# A helical minibinder against a DUF1292 protein

The target is a DUF1292 domain-containing protein from Anaerosolibacter, and the sequence used may cover only one domain of it.

Target: MKINKIREIEYLEESVEVTLDVEFDKDFTNRWELADPYILAVYTKGDDNCLDYVELLEQGMIVHGYEMNEDEMQQVSDFLDQYHVKEKIENGYKS

Starting design, a 90-residue minibinder: SRQLRRLQRRFRFQVERQSRHPLRQIAKYRGKRLTPEEKARFEKGIKSLNEFIAGLGEKVDKGVATEEQAEQIRLKLLSIIKEILEVLAQ

The binder meets the target with two helices. Helix 1 lies across an acidic set of strands and nearby loops, where the binder's R6, R9, R10, R12, R17, R20 and R24 form salt bridges with the target's E10, E14, E17, D52 and E55. Among these arginines, the binder's F13 rests on the target's E14, S15, V42 and Y53. Farther along, helix 1 joins helix 2 around the target's loop residues Q59 to I62 and H64.

Nothing here was measured in a lab: the structures are predicted, and each effect is judged from a computed assessment of the interface. Each step makes one mutation in the binder and is compared with the parent sequence, meaning the best design up to that point.

## Helix 2 at the target's H64

Step 1 is F52L. The binder's F52, on helix 2, packs against the target's I62 and H64. The predicted effect is negative, and the starting design remains the parent sequence. Leucine only grazes those two residues, and the salt bridges from the binder's R10 and R17 to the target's E55 and E17, respectively, are lost. Leucine is still hydrophobic, so the likely shortfall is the reach and broad face of the phenyl ring.

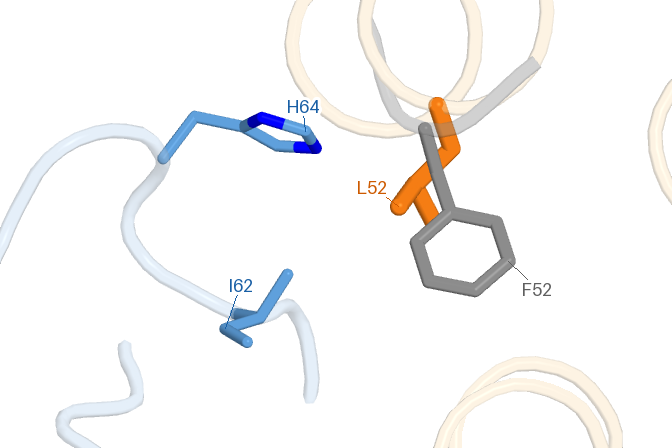
F52L beside the target's I62 and H64, with the old side chain in gray, the new one in orange and target residues in blue. These views use one predicted model apiece and draw its polar contacts as dashes; some don't hold up in repeat predictions, and the text doesn't count them.

Step 2, E51N, changes the neighboring glutamate, which also lies against the target's H64. The prediction is essentially unchanged, and the mutation is not kept. Asparagine makes the same contact despite being shorter and neutral, which suggests that the negative charge contributes little here.

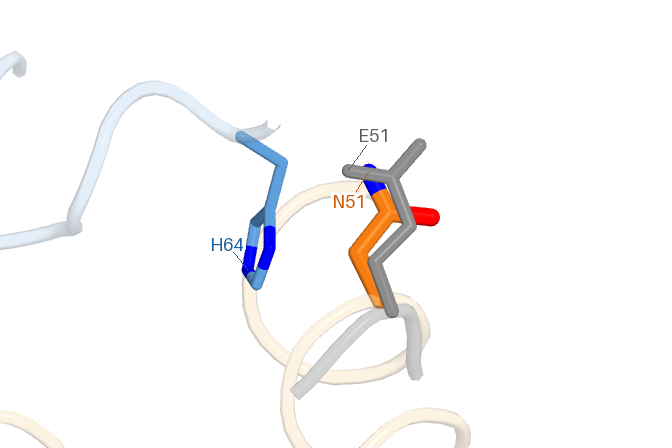
E51N next to the target's H64.

## Helix 1 at the target's E14

Step 3 is R12Y, replacing a helix 1 arginine that forms a salt bridge with the target's loop residue E14. The result is a predicted loss, so R12 stays. Tyrosine finds no stable partner, the binder shifts, and its F13 comes away from the target's E14 and S15. A neutral ring cannot replace the charge pair, which may help hold this edge of the interface in place.

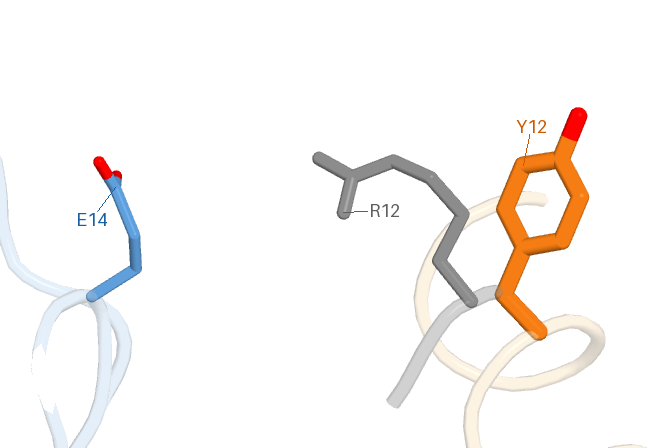
R12Y near the target's E14.

## Around the target's loop from Q59 to H64

Step 4, F52M, returns to the phenylalanine that covers the target's I62 and H64. The predicted effect is negative, and the parent sequence is unchanged. Methionine brushes H64 and no longer reaches I62, while the binder's R10 trades the target's E55 for D52. A flexible chain, like leucine's branched one, seems a poor substitute for a flat ring here.

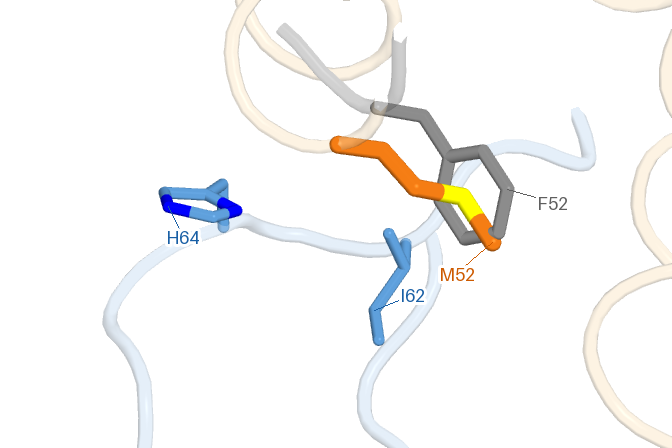
F52M with the target's I62 and H64.

Step 5 is P22V. This helix 1 proline packs against the target's M61. The mutation gives a predicted loss and is dropped. Valine still touches M61, so the local contact does not explain the result. However, the binder's R17 and R20 lose their salt bridges to the target's E17 and E10, respectively. Proline may shape the backbone in a way that positions these nearby arginines.

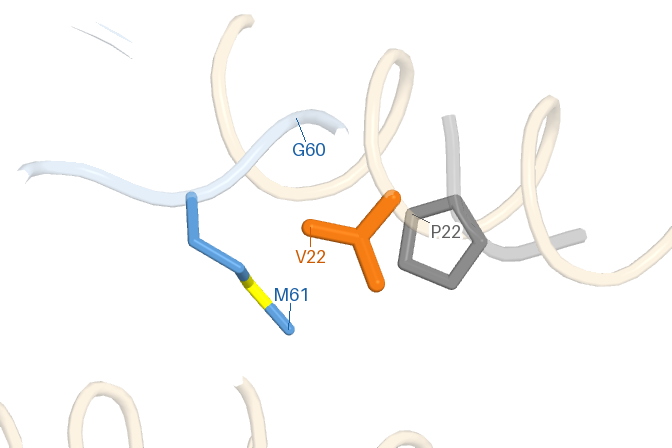
P22V beside the target's G60 and M61.

In step 6, L49V shortens a helix 2 leucine that also contacts the target's M61. The predicted loss is large, and L49 is retained. The model can no longer place the binder with confidence, so there are no new contacts to interpret. Valine branches at the beta carbon, next to the backbone, which suits a helix less well and might disturb the packing around M61.

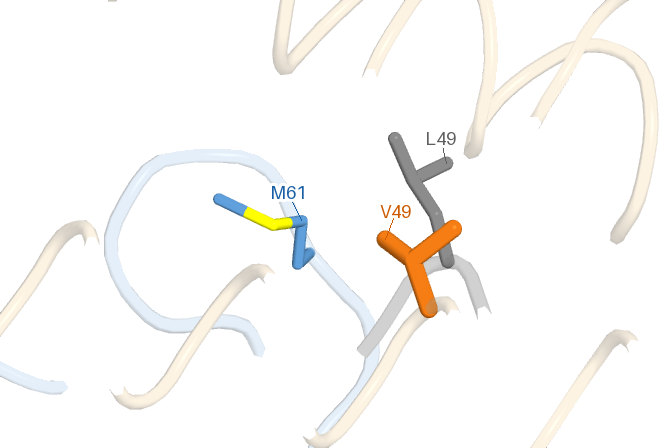
L49V near the target's M61.

Step 7, L49I, swaps the same leucine against the target's M61 for its isomer. The predicted effect is negative, though less so than with valine, and leucine stays. Again no reliable pose emerges. Isoleucine has leucine's volume but valine's beta branch, so the two steps together suggest that shape matters here as well as size.

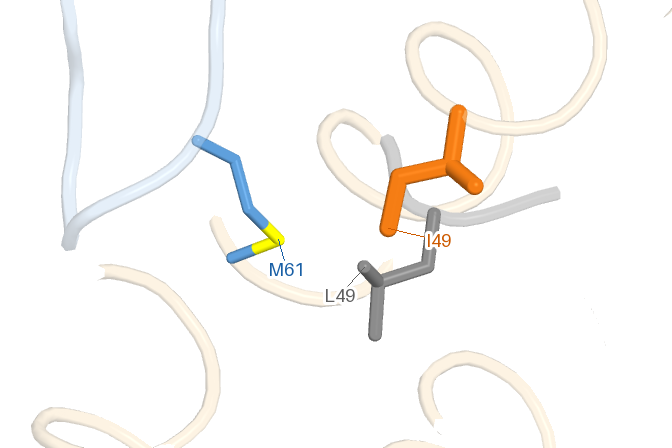
L49I near the target's M61.

Step 8 is H21F, at a helix 1 histidine that rests on the target's G60. This brings a predicted gain, and the H21F design becomes the parent sequence. Phenylalanine spreads across the target's Q59, G60 and M61. Since glycine has no side chain, a larger nonpolar ring can probably lie close to the loop there and cover the neighbors on both sides. Elsewhere, the binder's R10 gains a salt bridge to the target's E67, while its R12 and F13 lose touch with the target's E14.

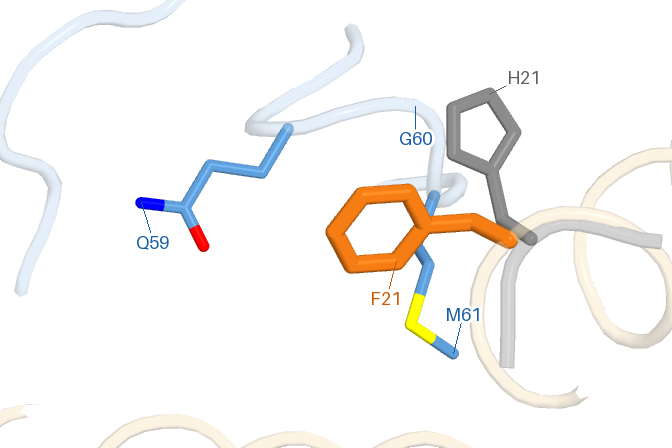
H21F against the target's Q59, G60 and M61, with the old binder laid onto the new pose.

Step 9 tries Q18F on helix 1. In the parent sequence, this glutamine packs against the target's M61 and I62 and hydrogen bonds to the backbone of I62. The predicted effect is strongly negative, so Q18 remains. With no dependable pose, the cause is uncertain. Phenylalanine cannot make that hydrogen bond, and its bulk may also crowd the loop.

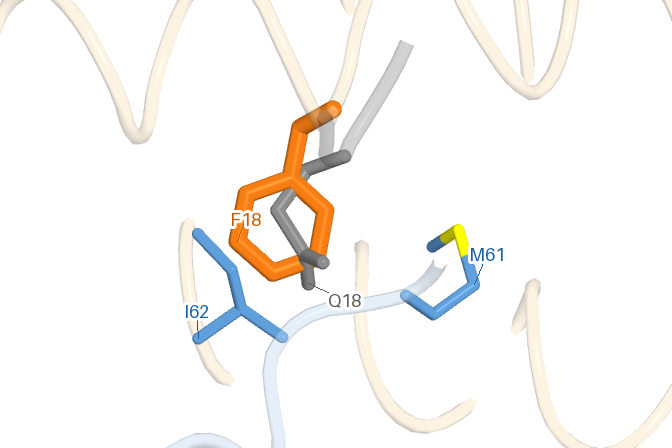
Q18F beside the target's M61 and I62.

Step 10 is G45V. The binder's G45, on helix 2, makes only glancing contact with the target's M61. A large predicted gain follows, and the parent sequence now carries H21F/G45V. Valine packs against M61, probably filling space that glycine leaves empty, and removing a glycine may also stiffen the helix. On helix 1, the binder's R12 recovers its salt bridge to the target's E14, and F13 returns to the target's E14 and S15.

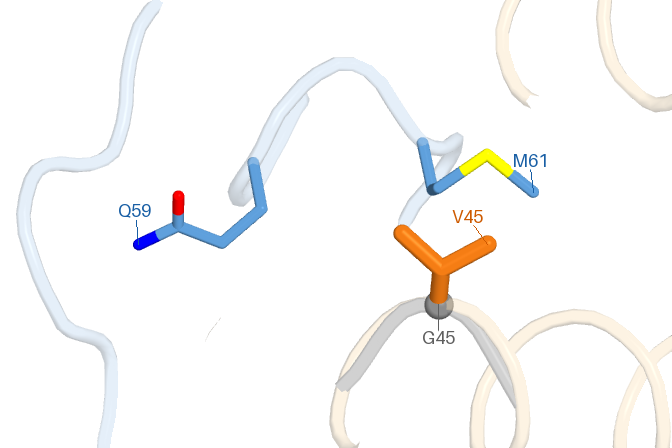
G45V with the target's Q59 and M61, with the old binder laid onto the new pose.

Step 11, V45A, trims the valine that now sits against the target's M61. The predicted effect is negative, and V45 is kept. Alanine still touches M61, but the binder's R12 and F13 again let go of the target's E14. Alanine favors helices more than valine does, so valine's advantage over both smaller residues probably comes from its nonpolar bulk.

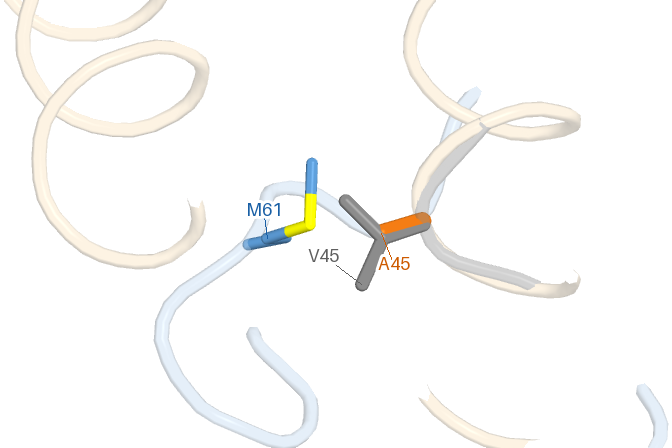
V45A beside the target's M61, with the old binder laid onto the new pose.

## Back at the target's E14

Step 12 is R12E, which reverses the charge of the arginine paired with the target's E14. It produces a large predicted loss and is discarded. Glutamate makes no lasting contact, and the binder's F13 slides from the target's E14 and S15 toward L40 and E55. Tyrosine removed an attraction here, whereas glutamate probably adds repulsion from the acidic surface, which would account for the bigger penalty.

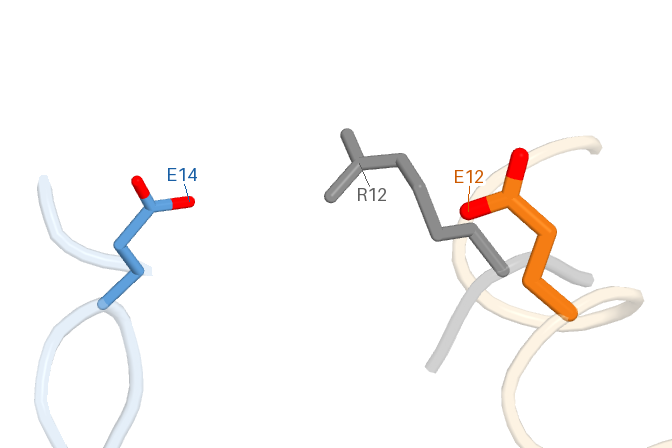
R12E near the target's E14.

## The target's E58 and the loop beyond it

Step 13, F21V, replaces the ring lying over the target's Q59, G60 and M61. The outcome is a predicted loss, so F21 stays. Valine just skims Q59 and G60 and misses M61. As phenylalanine does better than both valine and histidine, the position appears to favor a side chain that is both broad and nonpolar.

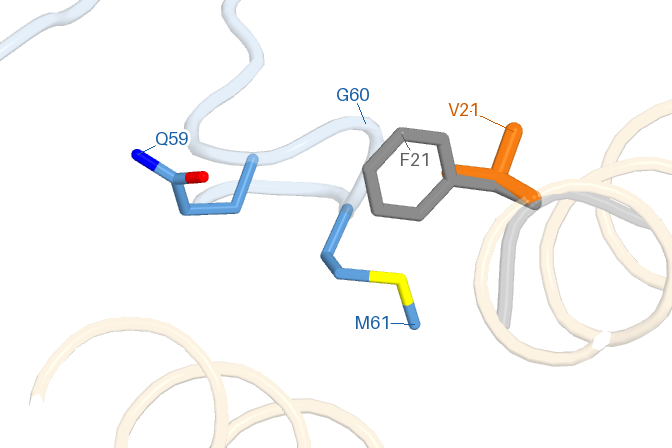
F21V with the target's Q59, G60 and M61.

Step 14 is K44H. This helix 2 lysine packs against the target's E58 and Q59 and forms a salt bridge with E58. The predicted effect is positive, making H21F/G45V/K44H the parent sequence. Histidine keeps the packing and exchanges the salt bridge for a hydrogen bond to the backbone of E58, while the binder's R41 leaves the target's Q59. An exposed salt bridge from a flexible lysine is often worth little, and a compact ring bonded to the backbone may fix the helix more precisely.

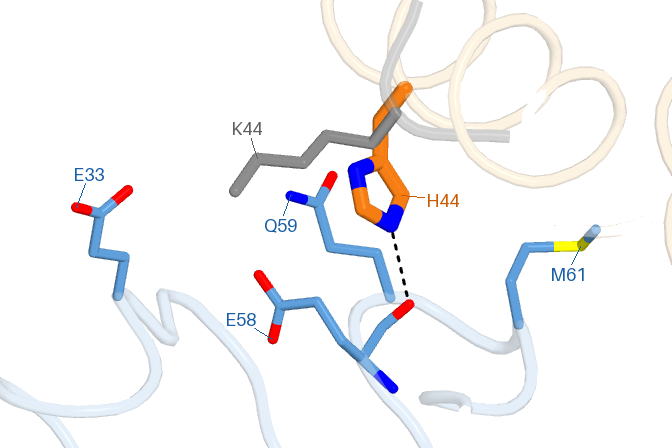
K44H among the target's E33, E58, Q59 and M61.

Step 15 is F52H. In the current parent sequence, the binder's F52 packs against the target's H64. The predicted effect is strongly negative, and phenylalanine is retained. Histidine holds no consistent contact, and the binder's R17 loses its hold on the target's G60 and I62. Aromatic character alone seems insufficient, since this smaller, polar ring fares worse than the nonpolar leucine and methionine did in the starting design.

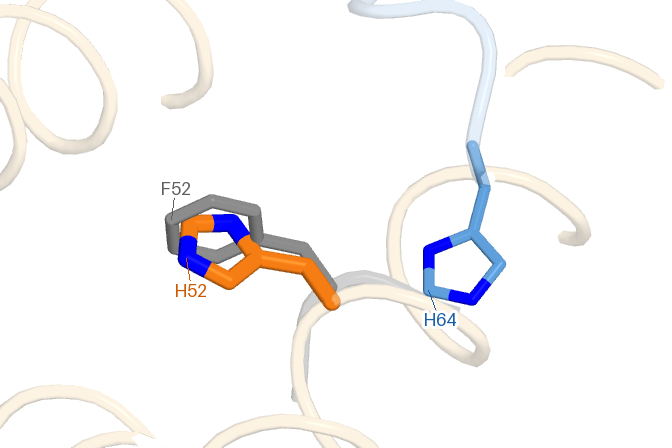
F52H next to the target's H64.

## Helix 1 at the target's E10 and E17

Step 16, R20M, changes an arginine that bridges the target's E10 and E17 and lies against its L12. There is a predicted loss, and R20 stays. Methionine keeps none of these contacts reliably, not even the nonpolar one with L12, and the binder's R12 and F13 detach from the target's E14. The charged tip is probably what holds the long side chain in place.

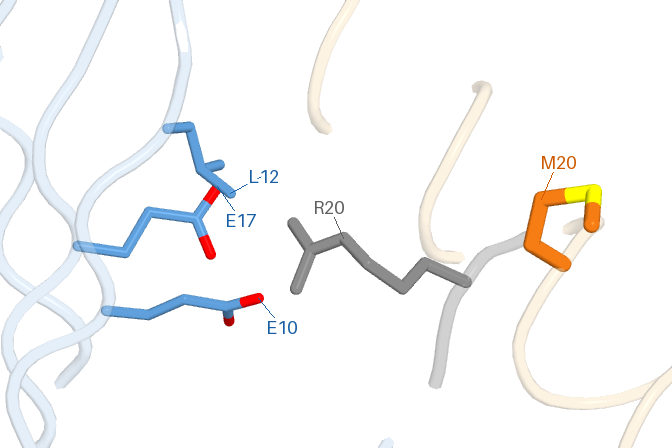
R20M with the target's E10, L12 and E17.

## Back at the target's H64

Step 17, F52A, cuts the ring resting on the target's H64 down to a methyl group. The predicted loss is large, and the mutation is not adopted. Alanine scarcely reaches H64. The binder's S48 and E51 pick up contacts with that histidine, but its R10 loses the target's V54 and E67, and its R17 loses the target's I62. Across all four replacements, the likeliest reading is that this position needs a large, flat, hydrophobic side chain.

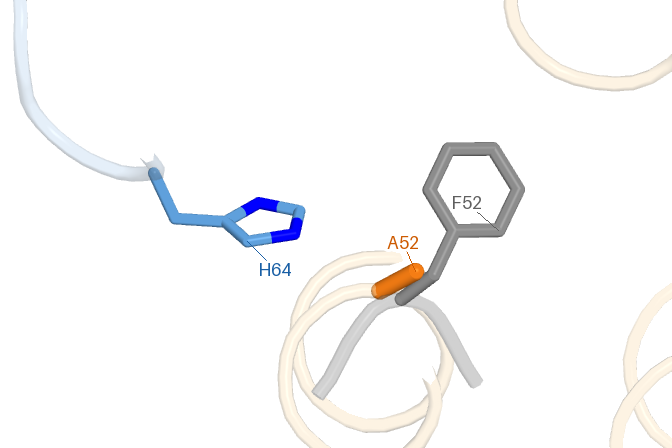
F52A next to the target's H64.

## What the target wants from a binder

The best design carries H21F/G45V/K44H. It shows a large predicted gain over the starting design, and its interface is modelled with confidence.

Final design: SRQLRRLQRRFRFQVERQSRFPLRQIAKYRGKRLTPEEKARFEHVIKSLNEFIAGLGEKVDKGVATEEQAEQIRLKLLSIIKEILEVLAQ

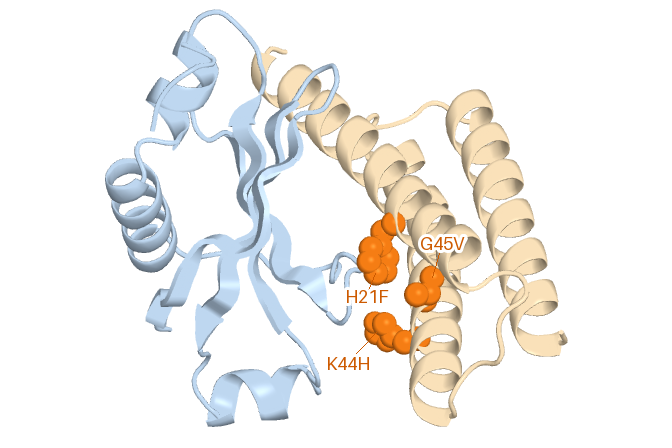
The whole final complex, with the target in pale blue, the binder in pale orange and the side chains that differ from the start as orange spheres.

The predictions favor close, well-shaped packing around the target's loop from Q59 to H64, especially at M61. On the binder, that means phenylalanine at 21 to span the loop, valine at 45 and leucine at 49 against M61, proline at 22, and phenylalanine at 52 against H64. Where the binder meets the target's backbone, they favor hydrogen-bonding side chains, with glutamine at 18 for I62 and histidine at 44 for E58. Binder position 51 accepts either glutamate or asparagine.

Along helix 1, the predictions favor positive charge facing the target's acidic residues, with arginine at 12 for E14 and at 20 for E10 and E17. The binder's other interface arginines and F13 also make contacts in the models, but no step tests them directly.

The changes to avoid in the binder, by these predictions, are smaller side chains at 21, 45 or 52, a beta-branched residue at 22 or 49, a bulky nonpolar ring at 18, and loss of positive charge at 12 or 20, particularly an acidic residue at 12.